# Side-chain substitutions in a minibinder for a phage tail assembly chaperone

A glutamine projected from a helix at the binding site of the target, a tail assembly chaperone from unclassified Caudoviricetes. Its amide could both donate and accept hydrogen bonds, and around it lay an arginine, an asparagine and several nonpolar side chains. The starting binder was a helical protein of 64 residues.

Target sequence: MSKVSVSLEAYNELNKILDDYYNLMPYSFAGAYKLRAIQGIYNEEVKLEAISPEEAVKAICLGFEVMSREEQFLNKIEKELEELITERESFLNGNPVNNKRLRTIDDRLDTYKYILKIWKEIYAPNSKVFTE

Starting binder sequence: NPELLDPDIDFKKSSISKLIDLVFSYADALPTGNPEITKRYKQAKEELAKRLGGSIPQFEALFE

Predicted starting complex, target first:
């Protein structure tokens, strides 16, 4: 089983959580702090902002590493696209509509969509999702 | 520690949090040398591993 690939934010968050449990618990066995952290997640005693509880438990069990540079790039582009979509919706709900600003937002959206298309062509060239 | 040998303990019906408590309790009781404690420790770990992701080889490393 491979380690779980996580965002840099999740990597730092998981390591902080594990460090906190490592420093607070007497050692019954080497992995004791990890089991206590998992228990804390299930009991909702741990705040998780960058990773879901389900994925955090999996990461602790299997080991985790920062996403590859390619995965980080994809994740950042997708996040920027989501933020632009949100900004576009907020702008359209505003009063009045500024066509120059809207064109700027739409140009950036098209750029990010093109980047994602290129990324998929390089890293997943045989996926049928890309034939659309 | 007679509670750890209670025949009514059902690992399959226990929550993950309870299973983790039991694993720690059995681990602490292992030095007694009681073979039933050793048996139940293994059973609790196996059920916990099943719940946390099936047969994950790295899960056993948590107990090292």
């Amino acid at each position: 089983m491979s380690k779980v690939s996580v965002s840099l934010e999740a990597y730092n968050e998981l390591n902080k959580i594990l460090d906190d449990y490592y420093n607070l618990m007497p050692y019954s066995f080497a992995g004791a702090y990890k089991l206590r952290a998992i228990q804390g997640i299930y009991n909702e005693e741990v705040k998780l902002e960058a990773i879901s509880p389900e994925e955090a438990v999996k990461a602790i069990c299997l080991g985790f590493e920062v996403m590859s540079r390619e995965e980080q790039f994809l994740n950042k582009i997708e996040k920027e696209l989501e933020e632009l979509i949100t900004e576009r919706e907020s702008f359209l709900n505003g009063n009045p509509v500024n066509n120059k600003r809207l064109r700027t937002i739409d140009d950036r959206l098209d750029t990010y969509k093109y980047i994602l298309k290129i990324w998929k062509e390089i890293y997943a060239p045989n996926s049928k999702v890309f034939t659309e | 520690n007679p509670e750890l040998l209670d025949p009514d303990i059902d690992f399959k019906k226990s929550s993950i949090s309870k299973l983790i408590d039991l694993v720690f309790s059995y681990a602490d009781a292992l030095p007694t040398g009681n073979p039933e404690i050793t048996k139940r420790y293994k059973q609790a770990k196996e059920e916990l591993a099943k719940r946390l992701g099936g047969s994950i080889p790295q899960f056993e490393a948590l107990f090292e």

Every statement about binding came from a predicted interface, so structures and outcomes alike were computed rather than measured. Each step modified the current lead, the best design up to that point, and was compared with it.

## Step 1: F24N

With F24N, in the binder's first helix, predicted binding was essentially unchanged. Phe24 had rested against the target's Phe29, Ala32, Leu35 and Arg36, of which the small, polar asparagine retained only Arg36. The binder's Phe59 came into contact with Leu35, which may have offset the loss. The starting design remained the current lead.

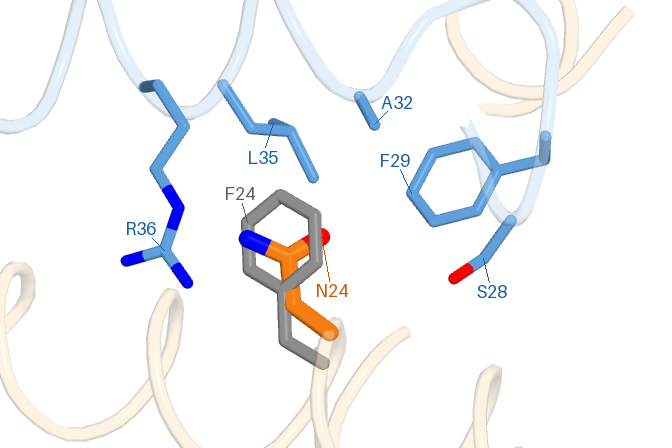
F24N beside target Phe29, Ala32, Leu35 and Arg36, with the old side chain in gray, the new one in orange and the target's residues in blue. Here and below, any dashes link polar atoms that lie close in one sampled model; the description keeps to bonds found in a majority of the models.

## Step 2: A27G, L48Y and Q58R

Together, A27G, L48Y and Q58R were predicted to impair binding severely, and they were dropped. In the current lead, Ala27 touched target Phe29, Leu48 in the second helix grazed target Leu35, and Gln58 in the third met target Met1 and Leu62. The variant could not be placed reliably on the target, and with every helix altered, no single cause could be identified.

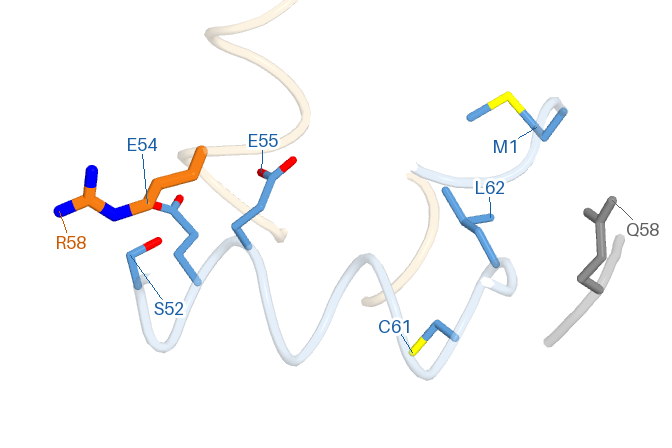
Q58R near target Met1, Glu54, Glu55 and Leu62, with the variant laid onto the earlier design's pose.

## Step 3: I16V and F63M

After I16V and F63M, computed binding went up, and this variant became the current lead. Val16 in the first helix still lay against target Tyr42, and Met63 in the third still met target Phe29 and Leu35. The binder's Phe59 also gained contact with Leu35. A smaller or more flexible side chain may have eased the nonpolar fit, but the two effects were not separated.

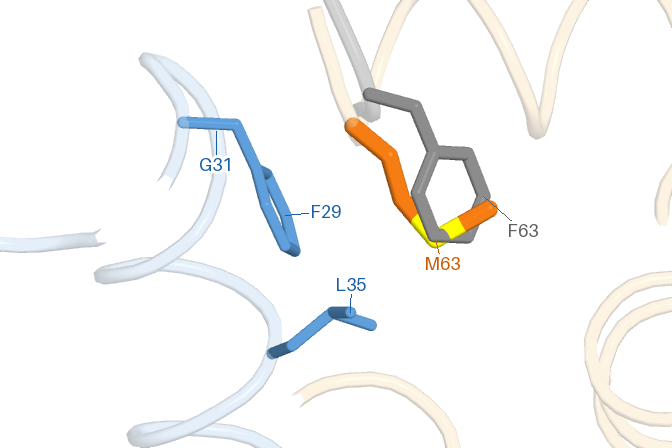
F63M with target Phe29, Gly31 and Leu35.

## Step 4: D21L

D21L made the modelled interaction much weaker. Asp21, in the first helix, had formed a salt bridge with target Arg36 and a hydrogen bond with target Gln39. Leucine could form neither and merely leaned on Gln39, while the binder's Ser17 also lost a hydrogen bond to that glutamine. The carboxylate appeared to support a small polar network, and it was retained.

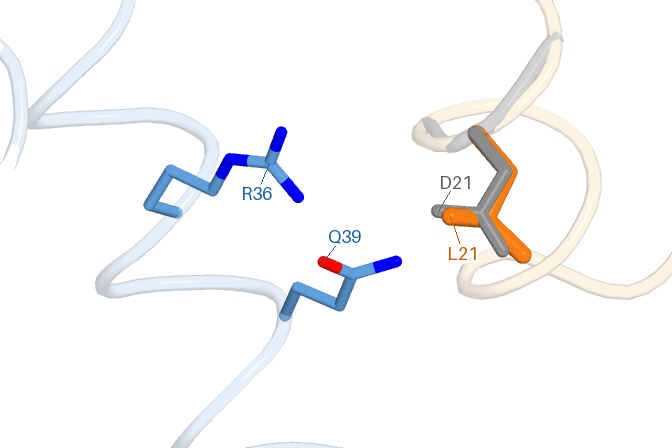
D21L facing target Arg36 and Gln39.

## Step 5: I20S, D21S and L52K

The combination of I20S, D21S and L52K was computed to be highly unfavorable and was set aside. Ile20 had covered target Leu35, Ile38 and Gln39, and Leu52 in the second helix had adjoined target Ile38, Tyr42 and Cys61. No dependable bound arrangement emerged. Making both positions polar while removing the Asp21 salt bridge probably cost nonpolar burial and charge pairing at once.

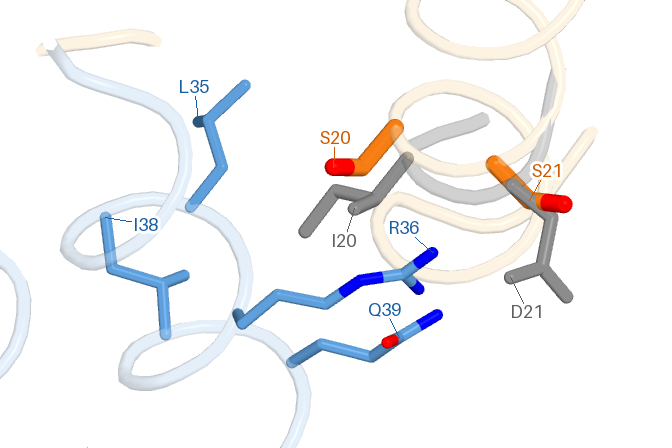
I20S and D21S near target Leu35, Arg36, Ile38 and Gln39, with the variant superimposed on the earlier pose.

## Step 6: I20R, F24P and L48Q

With I20R, F24P and L48Q, predicted binding was greatly reduced, and the current lead stood. All three original side chains had been near target Leu35, though Leu48 only marginally, and their replacements' contacts were uncertain. A charge on a nonpolar patch, a proline within a helix or an amide in place of leucine could each have contributed.

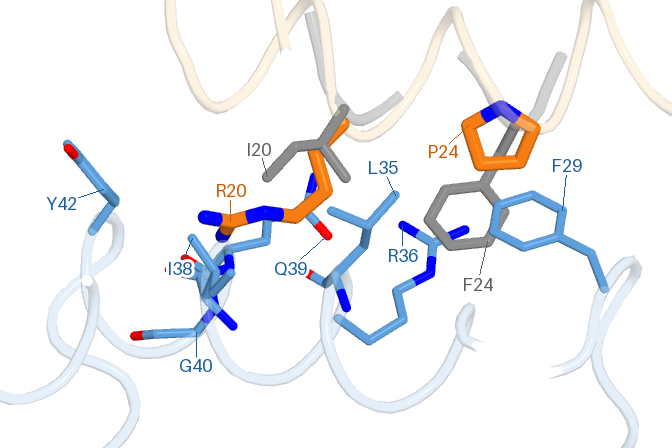
I20R and F24P overlaid on the earlier pose, near target Phe29, Leu35, Arg36 and Gln39.

## Step 7: S25Y and M63F

S25Y and M63F left computed binding about level, so neither was carried forward. Position 25 in the first helix had no stable target contact as serine or tyrosine, and Phe63 met target Phe29 and Leu35 as methionine had. Position 63 thus seemed to accept either side chain.

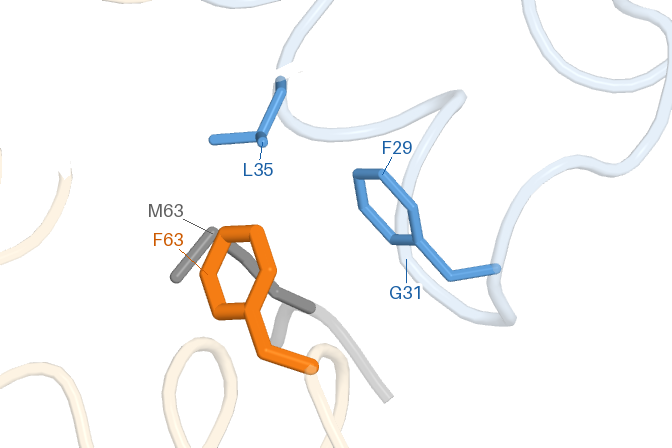
M63F next to target Phe29, Gly31 and Leu35.

## Step 8: D21R and Q58H

When D21R was paired with Q58H, computed binding went down sharply, and both were discarded. Gln58 had no persistent target contact in the current lead, whereas Asp21 bonded to target Arg36 and Gln39. Repulsion between the new arginine and Arg36 was a plausible cause, although the variant's placement was too uncertain to show it.

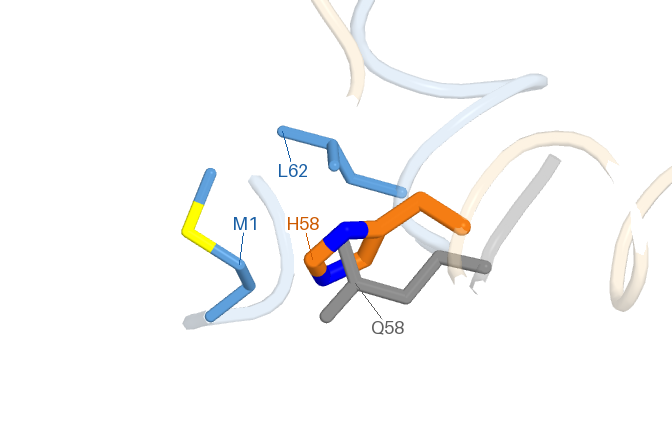
Q58H with target Met1 and Leu62.

## Step 9: L48K

On its own, L48K was predicted to impair binding heavily, and leucine stayed. Leu48 only brushed target Leu35, yet the variant had no well-defined position on the target. So slight a contact did not explain the result. One possibility was that leucine helped hold the binder's helices together, in surroundings unsuited to a charge.

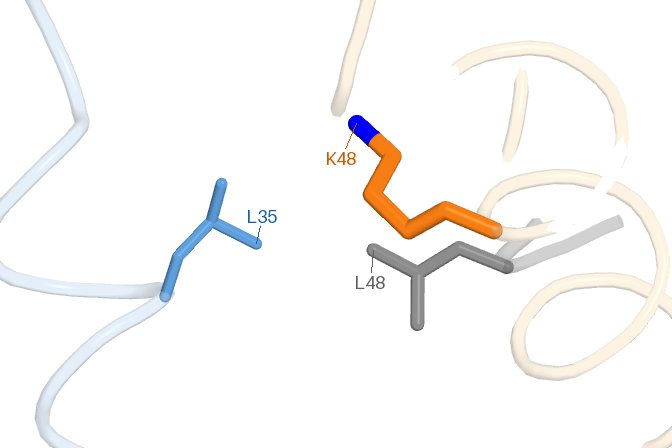
L48K near target Leu35.

## Step 10: S17E

S17E was computed to be strongly unfavorable and was not kept. Ser17, in the first helix, had hydrogen-bonded to target Gln39 and Asn43, with its backbone also engaging Gln39. The glutamate variant gave no trustworthy complex, perhaps because its long, charged side chain did not fit where the helices approached so closely.

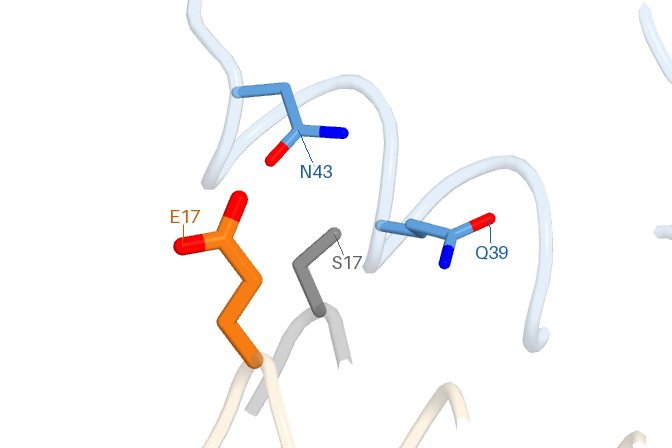
S17E opposite target Gln39 and Asn43.

## Step 11: F24I

With F24I, the modelled interaction got stronger, and the variant became the current lead. Ile24 kept the contacts with target Phe29, Leu35 and Arg36 and gave up Ala32, so added contacts did not explain the gain. Since asparagine had also been tolerated, the ring seemed dispensable, and a compact aliphatic group may simply have fitted better.

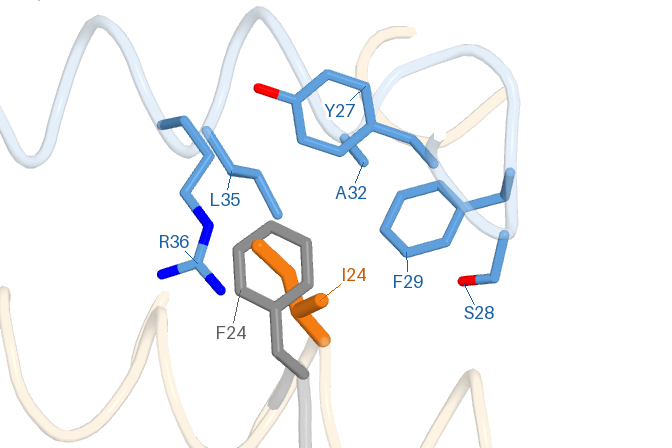
F24I among target Phe29, Ala32, Leu35 and Arg36.

## Step 12: S17Y and A27N

S17Y and A27N reduced predicted binding by a wide margin and were rejected. Tyr17 lay against target Gln39 and Asn43 without serine's hydrogen bonds, while Asn27 still touched target Phe29. The binder's Asp28 lost its hydrogen bond to target Ser28, and its Leu52 parted from target Tyr42. The bulky ring may have wedged the partners apart, though a role for Asn27 was not excluded.

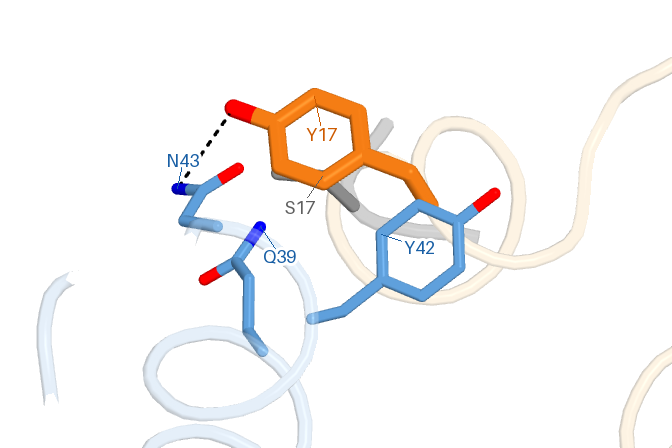
S17Y with target Gln39, Tyr42 and Asn43.

## Step 13: D21R, D28E and Q58Y

For D21R, D28E and Q58Y, computed binding went down, leaving the current lead in place. Arg21 scarcely reached target Arg36 and Gln39, the aspartate's bonding partners, and Glu28 touched target Ser28 without the former hydrogen bond. Tyr58 kept target Leu62 but not Met1, and binder Leu52 lost target Tyr42. The missing polar bonds offered a likely explanation.

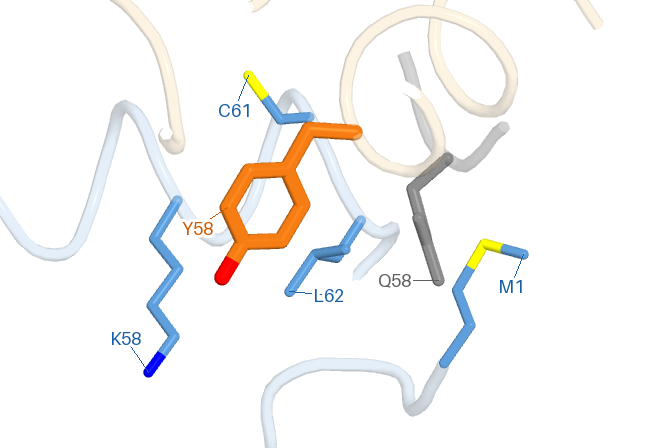
Q58Y beside target Met1, Lys58, Cys61 and Leu62.

## Step 14: I56T

The loop substitution I56T was computed to be roughly neutral. Neither isoleucine nor threonine engaged the target consistently in this background, which fitted the tolerance of a more polar group. The current lead kept Ile56.

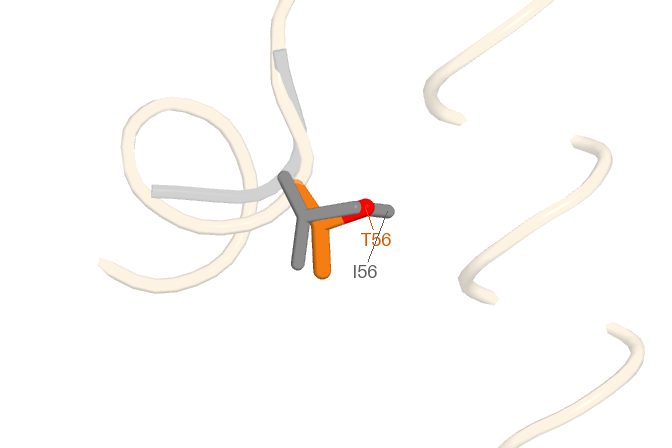
I56T, with no target residue close enough to be drawn.

## Step 15: L48I, F59L and L62A

With L48I, F59L and L62A, the modelled interaction got weaker, and none was adopted. Ile48 lost the marginal contact with target Leu35, while Leu59 kept Leu35 and added target Gly31 and Lys34. The binder's Leu62 had met target Lys34, Ile60 and Cys61, whereas alanine met only Ala30. Binder Ile56 now reached target Cys61, and Gln58 hydrogen-bonded to target Lys34. The third helix appeared to have shifted, with the new contacts failing to repay those lost.

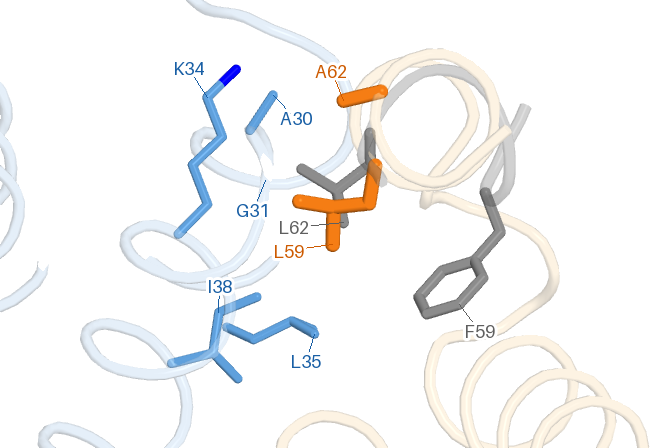
L62A and F59L near target Ala30, Gly31, Lys34 and Leu35, with the old binder laid onto the new pose.

## Step 16: I24W and L52F

I24W and L52F were predicted to impair binding greatly and were left behind. Ile24 had fitted against target Phe29, Leu35 and Arg36, and Leu52 against target Ile38, Tyr42 and Cys61. The larger rings may have crowded these surfaces, but the model offered no reliable geometry with which to check.

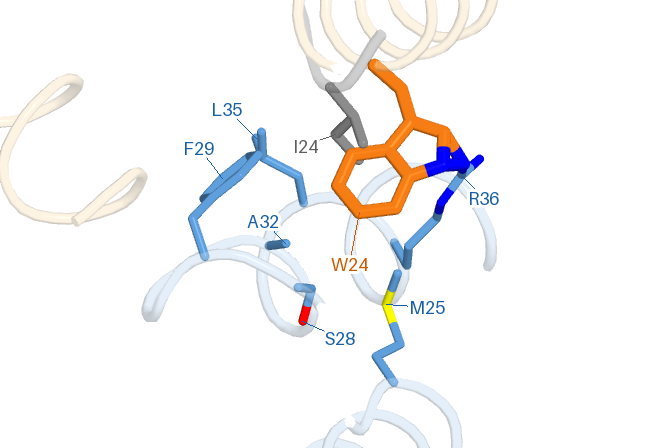
I24W with target Met25, Phe29, Leu35 and Arg36.

## Step 17: A49I, F59I and M63F

A49I, F59I and M63F together improved predicted binding, and all were kept. Ile49, like alanine, had no regular target contact. Ile59 traded target Leu35 for faint contact with target Cys61 and Leu62, and Phe63 kept Leu35 but not Phe29.

Elsewhere, the binder's Glu64 gained a backbone hydrogen bond with target Ala30, its Ile56 reached Met1, and its Leu62 met Leu35. Binder Ile24 left target Leu35, and Leu52 left target Ile38 and Tyr42. The gain may have reflected a reseating of the binder's C-terminal end, and could not be assigned to one substitution.

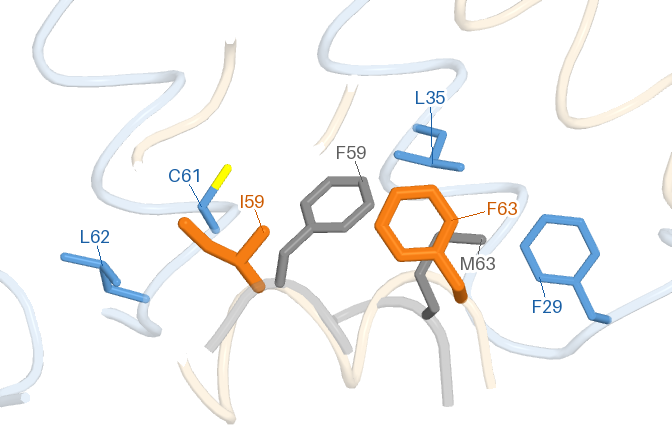
M63F and F59I with target Phe29, Leu35, Cys61 and Leu62.

## What the target asked of a binder

The design from step 17 ranked highest, with predicted binding far above that of the start and a confidently modelled interface. It differed from the start by I16V, F24I, A49I and F59I.

Final binder sequence: NPELLDPDIDFKKSSVSKLIDLVISYADALPTGNPEITKRYKQAKEELIKRLGGSIPQIEALFE

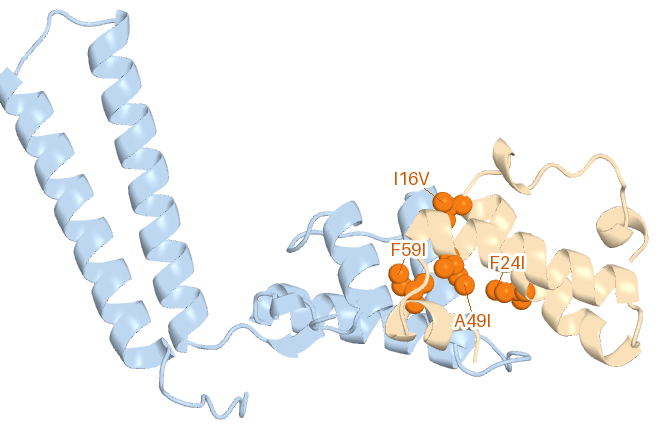
The final complex, with the target in pale blue, the binder in pale orange and the side chains that differ from the start as orange spheres.

The predictions favored short polar side chains on the binder's first helix: Ser17 for target Gln39 and Asn43, Asp21 for target Arg36 and Gln39 and, less certainly, Asp28 for target Ser28. Around them they favored compact nonpolar groups, with Val16 on target Tyr42, Ile20 on Leu35 and Ile38, and Ile24 and Ala27 on Phe29. The binder's Leu52, Leu62 and Phe63 extended this cover over target Cys61 and Leu35, while the backbone of its Glu64 bonded to target Ala30 and Gly31.

The clearest things to avoid, each shown by a single substitution, were a long, charged side chain at binder position 17, loss of the carboxylate at 21 and a positive charge at 48. Combined substitutions also argued against polar groups at 20 and 52, bulkier rings at 24 and 52, proline at 24 and a shortened side chain at 62.